Target (GIY-YIG nuclease family protein, Bacteroidota): MEHYYVYIIQSEVDGSFYKGFTTDYLKRLAAHNAGLFTYTSRKIPWKLVYVEELPSTKEALQKEWM
Starting antibody, heavy then light variable domain: VH: QVHLVQSGAEVKKPGASVKVSCKASGYTFTDYSIHWVRQAPGQRLEWMGWIPPGFGSTRYSQKFQDRVTITRDTSASTAYMELSSLRSEDTAVYYCALIGLPDKGKLIVIWGQGTMVTVSS VL: DIVMTQSPDSLAVSLGERATINCKSSQNLLSSNLNNGIPAWYQQKPGQPPKLLFYWTDDRASGVPDRFSGSGSGTDFTLTISSLQAEDVAVYYCHQSNSNSNTFGGGTKVEIK

Modelled complex:
């Protein structure tokens, strides 16, 4: 079974936030900080400030708009 | 397919500078980070610095910070690494590498063929 | 910088036997710490650039044979070749990538006994 998480990271450069969702937030944080995503690469490094496991893995995709 | 082609071998005297080019084909150049890595004969791989995708700022290894400049020309799909104040211990093969996740979760790492830089009197 | 310490420095293994290479990072790579990074394994043959084998401990790169496997935790990482073949003779490097730097291990030379 696959679990989905909503996560929020905060830039150490300017304090701005980025919200995403993933099945593995530790790997996703590492990917942001390794420059694997163009948008967040501008403000590396990032720290993880919030994680929430979603109620249902498949239905959680609809909550991305909240 | 992505291919990286680096400029040809260089022979330099101590105190000179060298600029190695790395031309990419087959992919959107700005979607990848660009890394420069060198390897002296018989030695381990040594990271020199990188330029993140998009408009992210270049970062350098502490060891090379004062002597290395990494740049990118997106219209020519080419990255450059310039190393100044060359010494004999800078004799190495210099590699460029592209790293990215263009297809949602599959890490892609493409290496150039390497450029031999020889520093001798 | 995060130090990647590889062992052994060299390894001689008979054809068809198991080869095991270990790597230890000086900091936890798979955590929520600011030094969170991506561990990886590379294979390098003489005169060639490195080739990616694994990342995030056990994610296999395209085209890597099934006899190679990766495993590990936040500081301890292992590359295993279950049945060594002649074309596996190479130097293997562990590596990490994070926001500050990339670092390679010292390499492990794998030979046929």
């Amino acid at each position: 079974m696959e679990h989905y998480y909503v996560y929020i990271i905060q830039s150490e450069v300017d304090g701005s936030f980025y919200k995403g969702f993933t099945t593995d937030y530790l790997k996703r944080l590492a990917a942001h900080n390794a420059g694997l995503f163009t948008y967040t690469s501008r403000k590396i490094p990032w720290k993880l400030v919030y994680v929430e496991e979603l109620p249902s893995t498949k239905e959680a995709l609809q909550k991305e708009w909240m | 397919q992505v291919h990286l082609v680096q400029s040809g071998a260089e022979v330099k005297k101590p105190g000179a500078s060298v600029k190695v080019s790395c031309k990419a084909s087959g992919y959107t150049f700005t979607d990848y980070s660009i890394h420069w890595v060198r390897q002296a004969p018989g030695q381990r791989l040594e990271w020199m610095g990188w330029i993140p995708p998009g408009f992210g700022s270049t970062r350098y290894s502490q060891k090379f910070q004062d002597r290395v400049t990494i740049t990118r020309d997106t219209s020519a799909s080419t990255a450059y690494m310039e190393l100044s104040s060359l010494r004999s211990e800078d004799t190495a093969v210099y590699y460029c590498a592209l790293i990215g996740l263009p297809d949602k979760g599959k890490l892609i790492v493409i290496w150039g063929q390497g450029t031999m830089v020889t520093v001798s009197s | 910088d995060i130090v990647m310490t590889q062992s052994p420095d060299s390894l001689a293994v008979s054809l068809g036997e198991r080869a095991t290479i270990n790597c230890k990072s000086s900091q936890n790579l798979l955590s929520s710490n600011l030094n969170n990074g991506i561990p990886a394994w590379y294979q390098q043959k003489p005169g060639q650039p490195p080739k990616l084998l694994f990342y995030w401990t056990d994610d296999r790169a395209s085209g890597v044979p099934d006899r190679f496997s990766g495993s590990g935790s936040g500081t301890d990482f292992t590359l295993t070749i279950s049945s060594l073949q002649a074309e596996d003779v190479a130097v293997y490097y562990c590596h990490q990538s994070n926001s500050n730097s990339n670092t390679f291990g010292g390499g492990t030379k794998v030979e046929i006994k």

The site to picture is a helical stretch of the target from Leu26 to Ala34, the loop after it (Gly35 to Phe37), then Thr38 to Pro45, with Lys47 and Leu48 on a neighboring strand. It mixes small and greasy residues with positive charge from Lys27, Arg28, Arg42 and Lys47. Residues are counted straight along each chain, not by an antibody scheme. Everything here about structure and binding is estimated from computed models; nobody has tested it at the bench. For the starting antibody, the model can't place the binder on the target reliably, so its contacts can't be read.

The first variant is heavy P53I, in CDR-H2. The interface with the target after this mutation is predicted to be less stable, so Pro53 stays. Neither version is placed reliably, so no contact explains the result. One general possibility is that isoleucine gives up proline's rigidity in the loop.

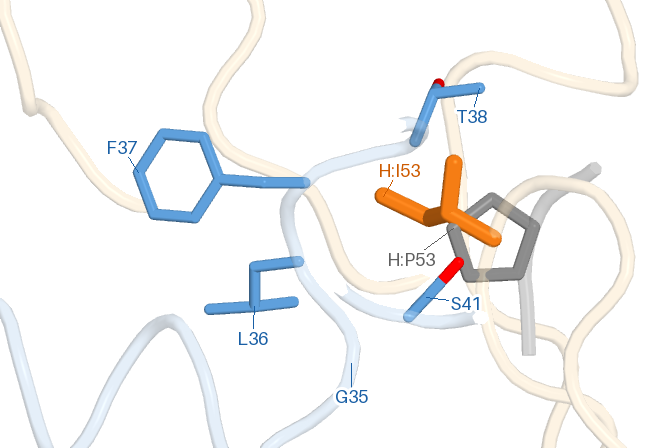
Heavy P53I, with the old side chain in gray, the new one in orange and target residues Gly35, Leu36, Phe37, Thr38 and Ser41 in blue. The close-ups each come from a single predicted structure, whose polar contacts are dashed; the text follows the consensus of the predictions, so the two can differ.

Next is heavy T30Q, in CDR-H1. If it goes ahead, the working design will be about matched as a predicted binder of the target, and it's not carried forward. Gln30 makes no lasting contact with the target, which probably explains why the longer polar side chain changes so little.

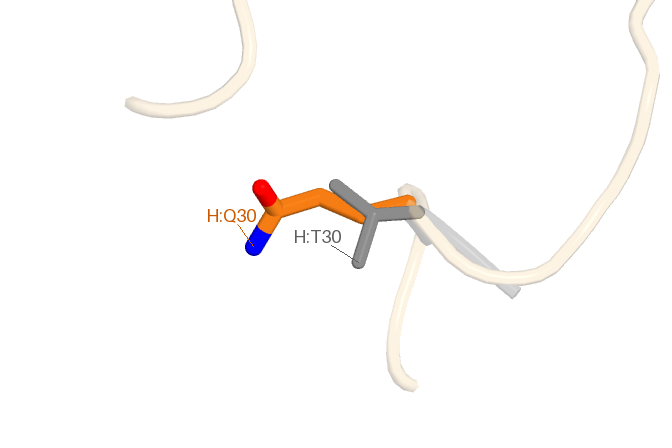
Heavy T30Q, with no target residue close enough to be drawn.

The third variant combines heavy G56D with light L30E/S31D, the light pair sitting in CDR-L1. Predicted affinity for the target relative to the working design stays about level, and the working design is kept. Asp56 finds no lasting partner. Light Glu30 and Asp31 only graze target Leu26, and Asp31 also Leu29. Those are greasy residues, which likely give an acid little to work with.

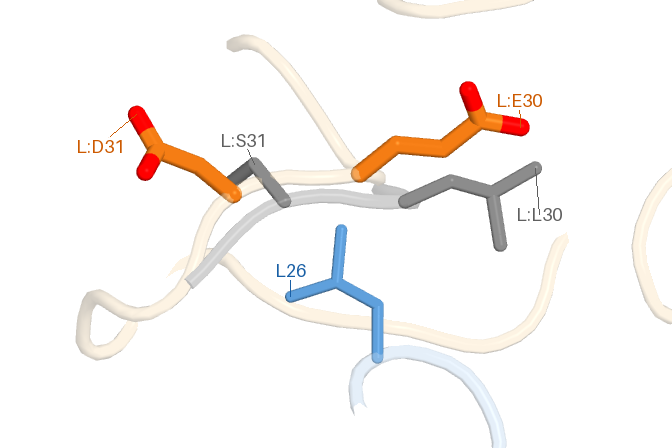
Light L30E and S31D, beside target Leu26.

Then comes heavy I99V with light N98G, one mutation in each chain's third CDR. This variant should bind the target more tightly than the working design, by prediction, and both mutations are carried forward. Val99 lightly touches target Leu36, and Gly98 lightly touches Asn33. Both replacements are smaller, which may ease the fit, but the two aren't separated and the old contacts can't be read.

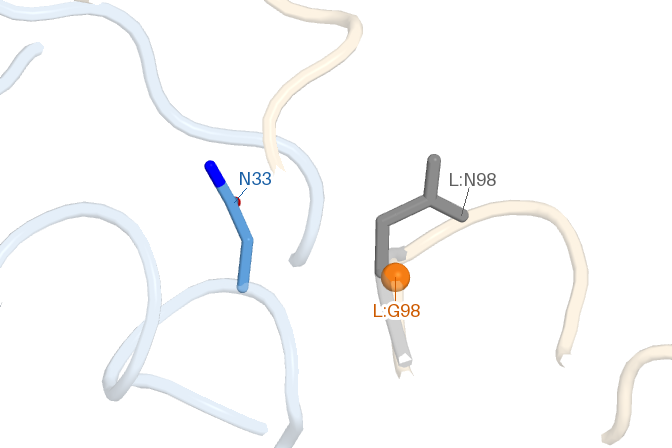
Light N98G, beside target Asn33.

The next variant is heavy G54S with light N33F/W56E. The interface with the target after these mutations is predicted to be far less stable, and none is kept. In the working design, light Trp56 lies against target Lys27, Ala30 and Ala31, while heavy Gly54 and light Asn33 make only slight contacts. The variant isn't placed reliably. Losing tryptophan's broad aromatic surface may be a large part of it, though the bundle can't prove that.

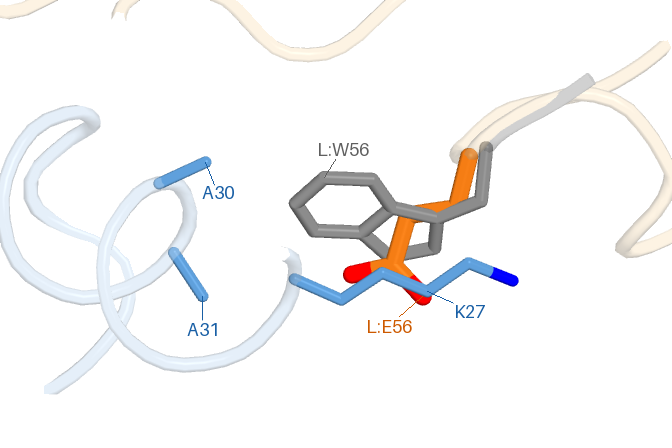
Light W56E, with target residues Lys27, Ala30 and Ala31.

Heavy P53Y with light S32W/I38V follows. If these go ahead, the working design will be by far the better predicted binder of the target, so it stays. It has heavy Pro53 against Gly35, Thr38 and Ser41, light Ser32 against Leu48, and light Ile38 against Ala30, Ala34 and Leu36. None of these contacts can be read reliably in the variant. Tyrosine and tryptophan are much bulkier than what they replace, so crowding is plausible, but no single mutation can be blamed.

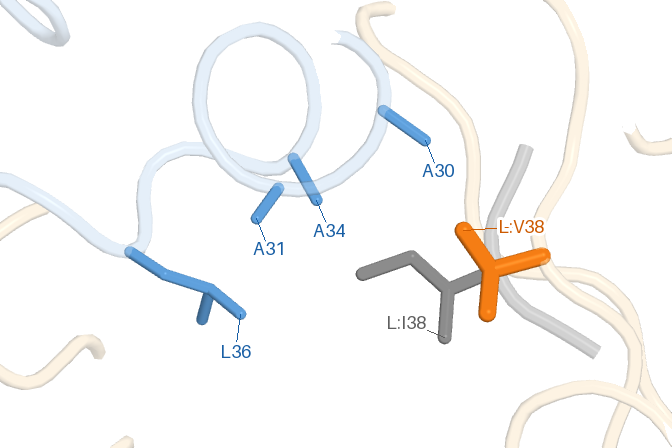
Light I38V, with target residues Ala30, Ala31, Ala34 and Leu36.

Heavy R59T, in CDR-H2, is tested alone. For this variant, predicted affinity for the target relative to the working design falls, and Arg59 stays. Its side chain hydrogen-bonds to the backbone of target Ile44. Threonine is much shorter and probably can't reach as far, although the variant's own contacts can't be read.

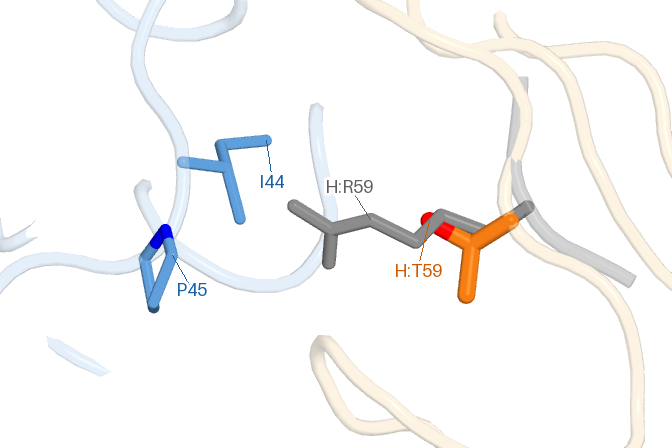
Heavy R59T, with target residues Ile44 and Pro45.

Next up is heavy P52I with light G37L/G98A. The variant should bind the target far less tightly than the working design, by prediction, and all three are dropped. Heavy Pro52 had been resting on Ile44, with light Gly37 and Gly98 just touching Ala30 and Asn33. Both light mutations add side chains where there were none, so lost room is a fair guess, but the three effects can't be separated.

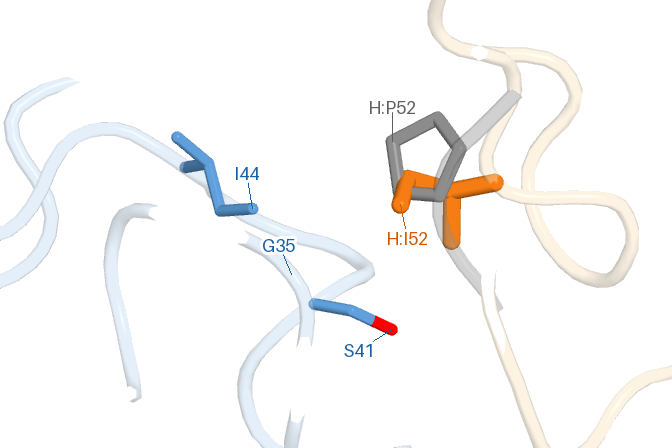
Heavy P52I, with target residues Gly35, Ser41 and Ile44.

Light N36S, in CDR-L1, is another single mutation. The interface with the target after it is predicted to be more stable, and Ser36 is carried forward. Oddly, Asn36 sits against target Ala30 and Ser36 has no lasting contact, so the contacts don't explain the gain. Serine's smaller size may simply suit the spot better.

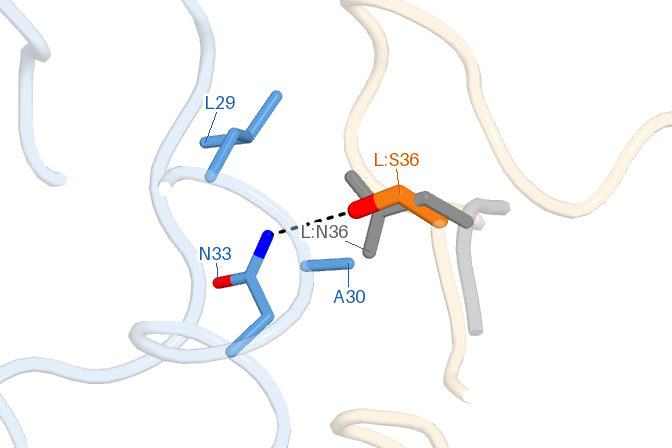
Light N36S, with target residues Leu29, Ala30 and Asn33.

The next variant is heavy P52N/S57N with light S99A. If these go ahead, the working design will be outperformed as a predicted binder of the target, so all three are carried forward. Asn52 hydrogen-bonds to Ser41 and to the backbone of Gly35, where Pro52 had only slight contacts. Asn57 hydrogen-bonds to Ser41's side chain and backbone and lies against Arg42; Ser57 did nothing lasting. Light Ala99 keeps its packing on Asn33 and adds a backbone-to-backbone hydrogen bond there. Heavy Phe55 now covers Thr38 and Arg42, and Arg59 packs against Ile44, while Trp50 loses Ala34 and Pro53 loses Gly35 and Thr38. The new polar side chains on this polar patch probably help, though the bundle hides each one's share.

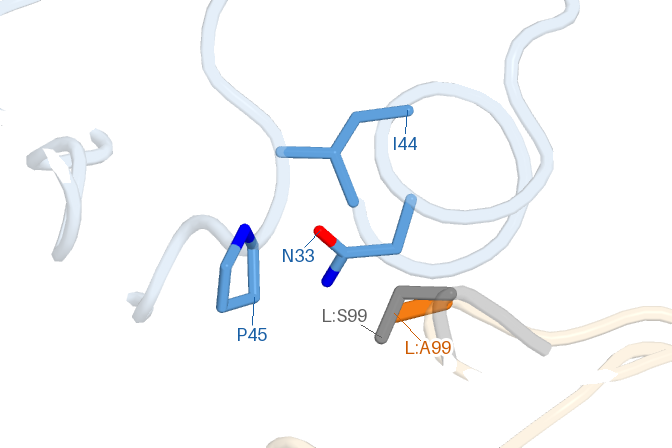
Light S99A, with target residues Asn33, Ile44 and Pro45.

Heavy G105L with light S31L/N33P comes next. For this variant, predicted affinity for the target relative to the working design rises, and all three are carried forward. Heavy Leu105 covers Asp24, Lys27 and Arg28, where glycine made no lasting contact. Light Leu31 settles on Leu26 and Lys27, and light Pro33 packs on Leu48 and shares a backbone-to-backbone hydrogen bond with it. In exchange, heavy Arg59 loses its hydrogen bond to Ile44 and light Leu34 its contact with target Glu12. Added greasy surface is the likely benefit, shared among three mutations.

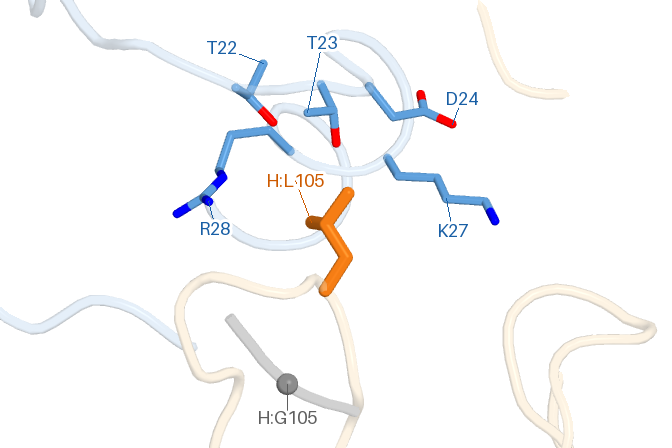
Heavy G105L, with the old binder laid onto the new pose, near target residues Thr22, Thr23, Asp24, Lys27 and Arg28.

Now light S36L/I38M/D59E. This variant should bind the target far less tightly than the working design, by prediction, and it's dropped. Leu36 actually gains Leu26 and Leu29 while keeping Ala30, Met38 moves from Ala30 to Leu36, and Glu59 keeps Asp59's salt bridge with Lys27. Heavy Arg59 also regains its hydrogen bond to Ile44. But heavy Leu105 loses Asp24 and light Pro33 loses its hydrogen bond with Leu48. The larger side chains may be disturbing their neighbors.

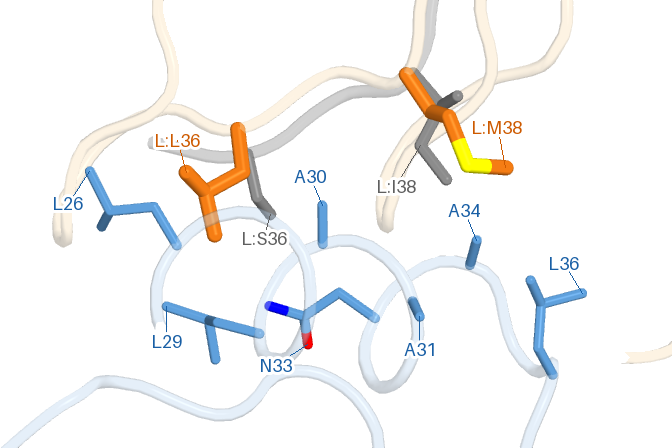
Light S36L and I38M, with target residues Leu26, Leu29, Ala30, Ala31, Asn33, Ala34 and Leu36.

Light L31F/L34G/G98A is next. The interface with the target after these mutations is predicted to be far less stable, so the working design stands. Phe31 keeps Leu26 but loses Lys27, Gly34 loses Leu34's packing on Lys47, and Ala98 touches Asn33 and Ala34 as lightly as Gly98 did. Unchanged Pro33 also lets go of Leu48. Glycine has no side chain to cover Lys47, which may contribute, but the causes are mixed.

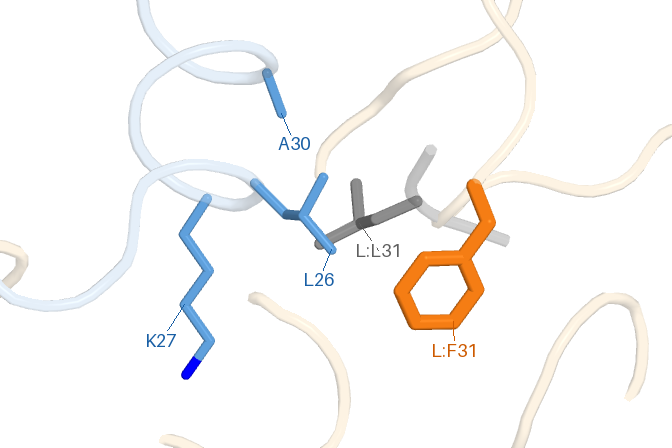
Light L31F, with target residues Leu26, Lys27 and Ala30.

Then heavy N57H with light G98V/A99T. If these go ahead, the working design will be by far the better predicted binder of the target, so it's kept. His57 still lies against Arg42 but loses both hydrogen bonds to Ser41. Val98 has no lasting contact, and Thr99 trades Asn33 for Pro45. The whole pose shifts, with Phe55 losing Arg42 and Pro33 its hydrogen bond to Leu48. Bulkier residues at light 98 and 99 may force that shift, but His57 could matter too.

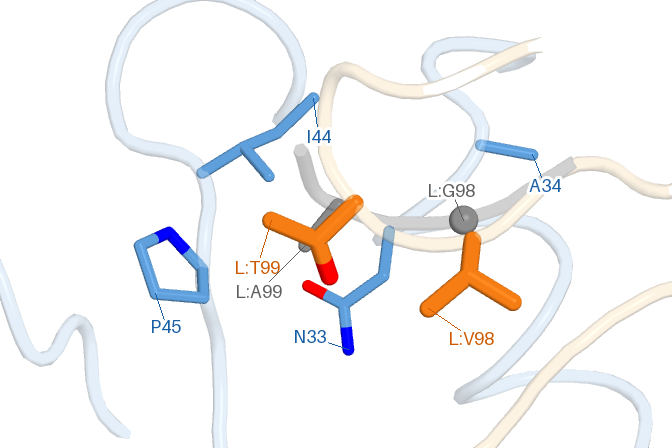
Light G98V and A99T, with target residues Asn33, Ala34, Ile44 and Pro45.

Heavy F55I with light S36R/D59G follows. For this variant, predicted affinity for the target relative to the working design falls sharply, and nothing is carried forward. At stake are Phe55's packing on Thr38 and Arg42, Ser36's on Ala30, and Asp59's salt bridge with Lys27. The variant isn't placed reliably. Glycine can't replace Asp59's charge, and Arg36 adds a positive one near Lys27, so charge is a plausible culprit alongside the lost ring.

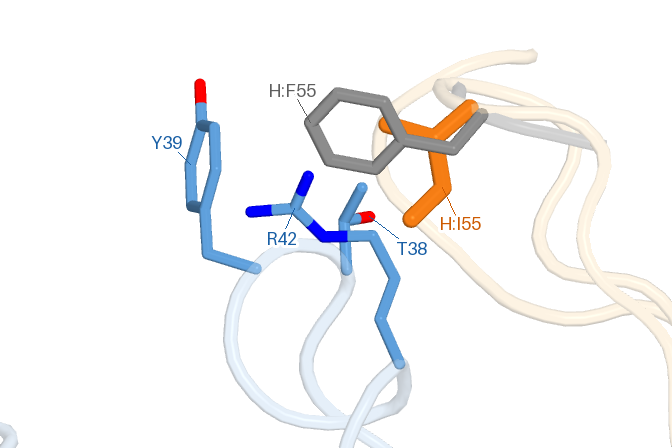
Heavy F55I, with the variant laid onto the earlier design's pose, near target residues Thr38, Tyr39 and Arg42.

Heavy F55T tests that position alone. The variant should bind the target far less tightly than the working design, by prediction, so Phe55 stays. Threonine is smaller and has no aromatic ring, so it probably can't cover Thr38 and Arg42 as Phe55 does. The variant's own contacts can't be read reliably.

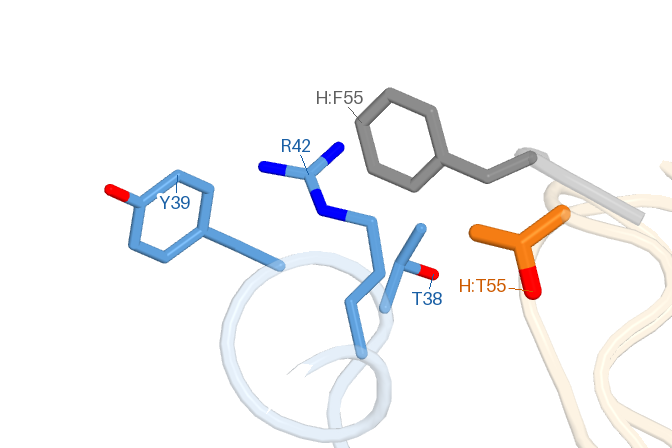
Heavy F55T, with target residues Thr38, Tyr39 and Arg42.

The last variant is light L30S, in CDR-L1. The interface with the target after this mutation is predicted to be about as stable as before, and Leu30 is kept. Neither residue makes a lasting contact, which likely explains the indifference.

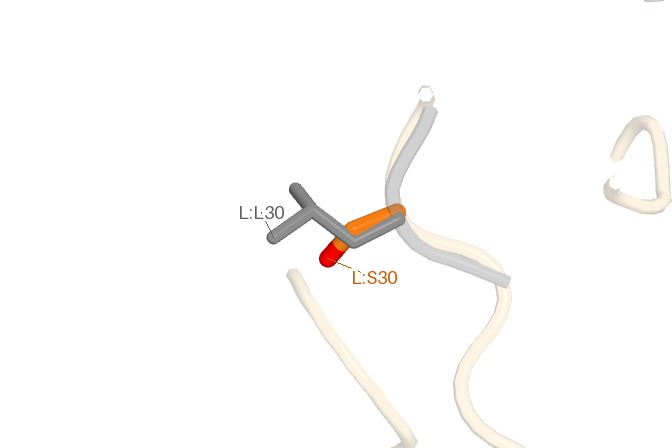
Light L30S, with no target residue close enough to be drawn.

So the best design is the one carrying heavy P52N/S57N/I99V/G105L and light S31L/N33P/N36S/N98G/S99A. It's predicted to be a far better binder than the start, with moderate confidence in its interface.

Final design, heavy then light: VH: QVHLVQSGAEVKKPGASVKVSCKASGYTFTDYSIHWVRQAPGQRLEWMGWINPGFGNTRYSQKFQDRVTITRDTSASTAYMELSSLRSEDTAVYYCALVGLPDKLKLIVIWGQGTMVTVSS VL: DIVMTQSPDSLAVSLGERATINCKSSQNLLLSPLNSGIPAWYQQKPGQPPKLLFYWTDDRASGVPDRFSGSGSGTDFTLTISSLQAEDVAVYYCHQSGANSNTFGGGTKVEIK

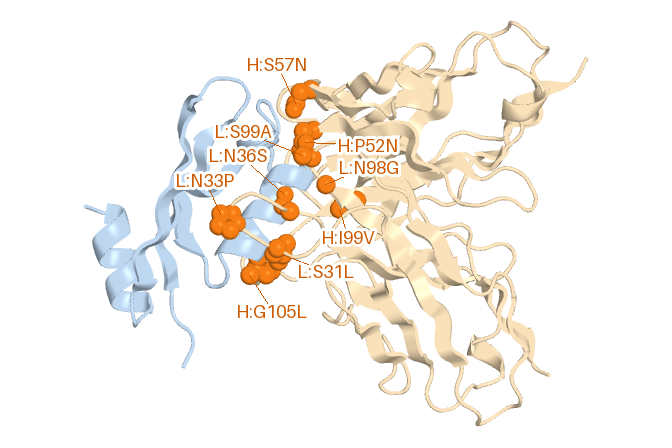
The whole final complex, with the target in pale blue, the binder in pale orange and the side chains that differ from the start as orange spheres.

What does this target want from a binder? On the heavy chain, the predictions favor a large aromatic at 55 over Thr38 and Arg42; that is the clearest lesson, because F55T fails alone. Arg59 also earns its place by Ile44, since R59T alone is worse, even though its hydrogen bond there comes and goes. Asparagines at 52 and 57 suit the polar patch around Gly35 and Ser41, and a greasy residue at 105 suits Asp24 to Arg28, though each arrived in a bundle.

On the light chain, the modeled interface leans on leucine at 31 for Leu26 and Lys27, proline at 33 for Leu48, leucine at 34 for Lys47, isoleucine at 38 for Ala30, tryptophan at 56 for Lys27 and the nearby alanines, and an acid at 59 to pair with Lys27. Small residues look best at 36, 98 and 99. Of these, only N36S was tested alone, so treat the rest as likely rather than settled.

The predictions advise against shrinking heavy Phe55 or Arg59, and they give reason for caution about adding bulk at light 36, 98 or 99. Extra contacts aren't a goal in themselves: S36L gained some within a variant that did far worse. Heavy Thr30 and light Leu30 look tolerant, so there's little to win there.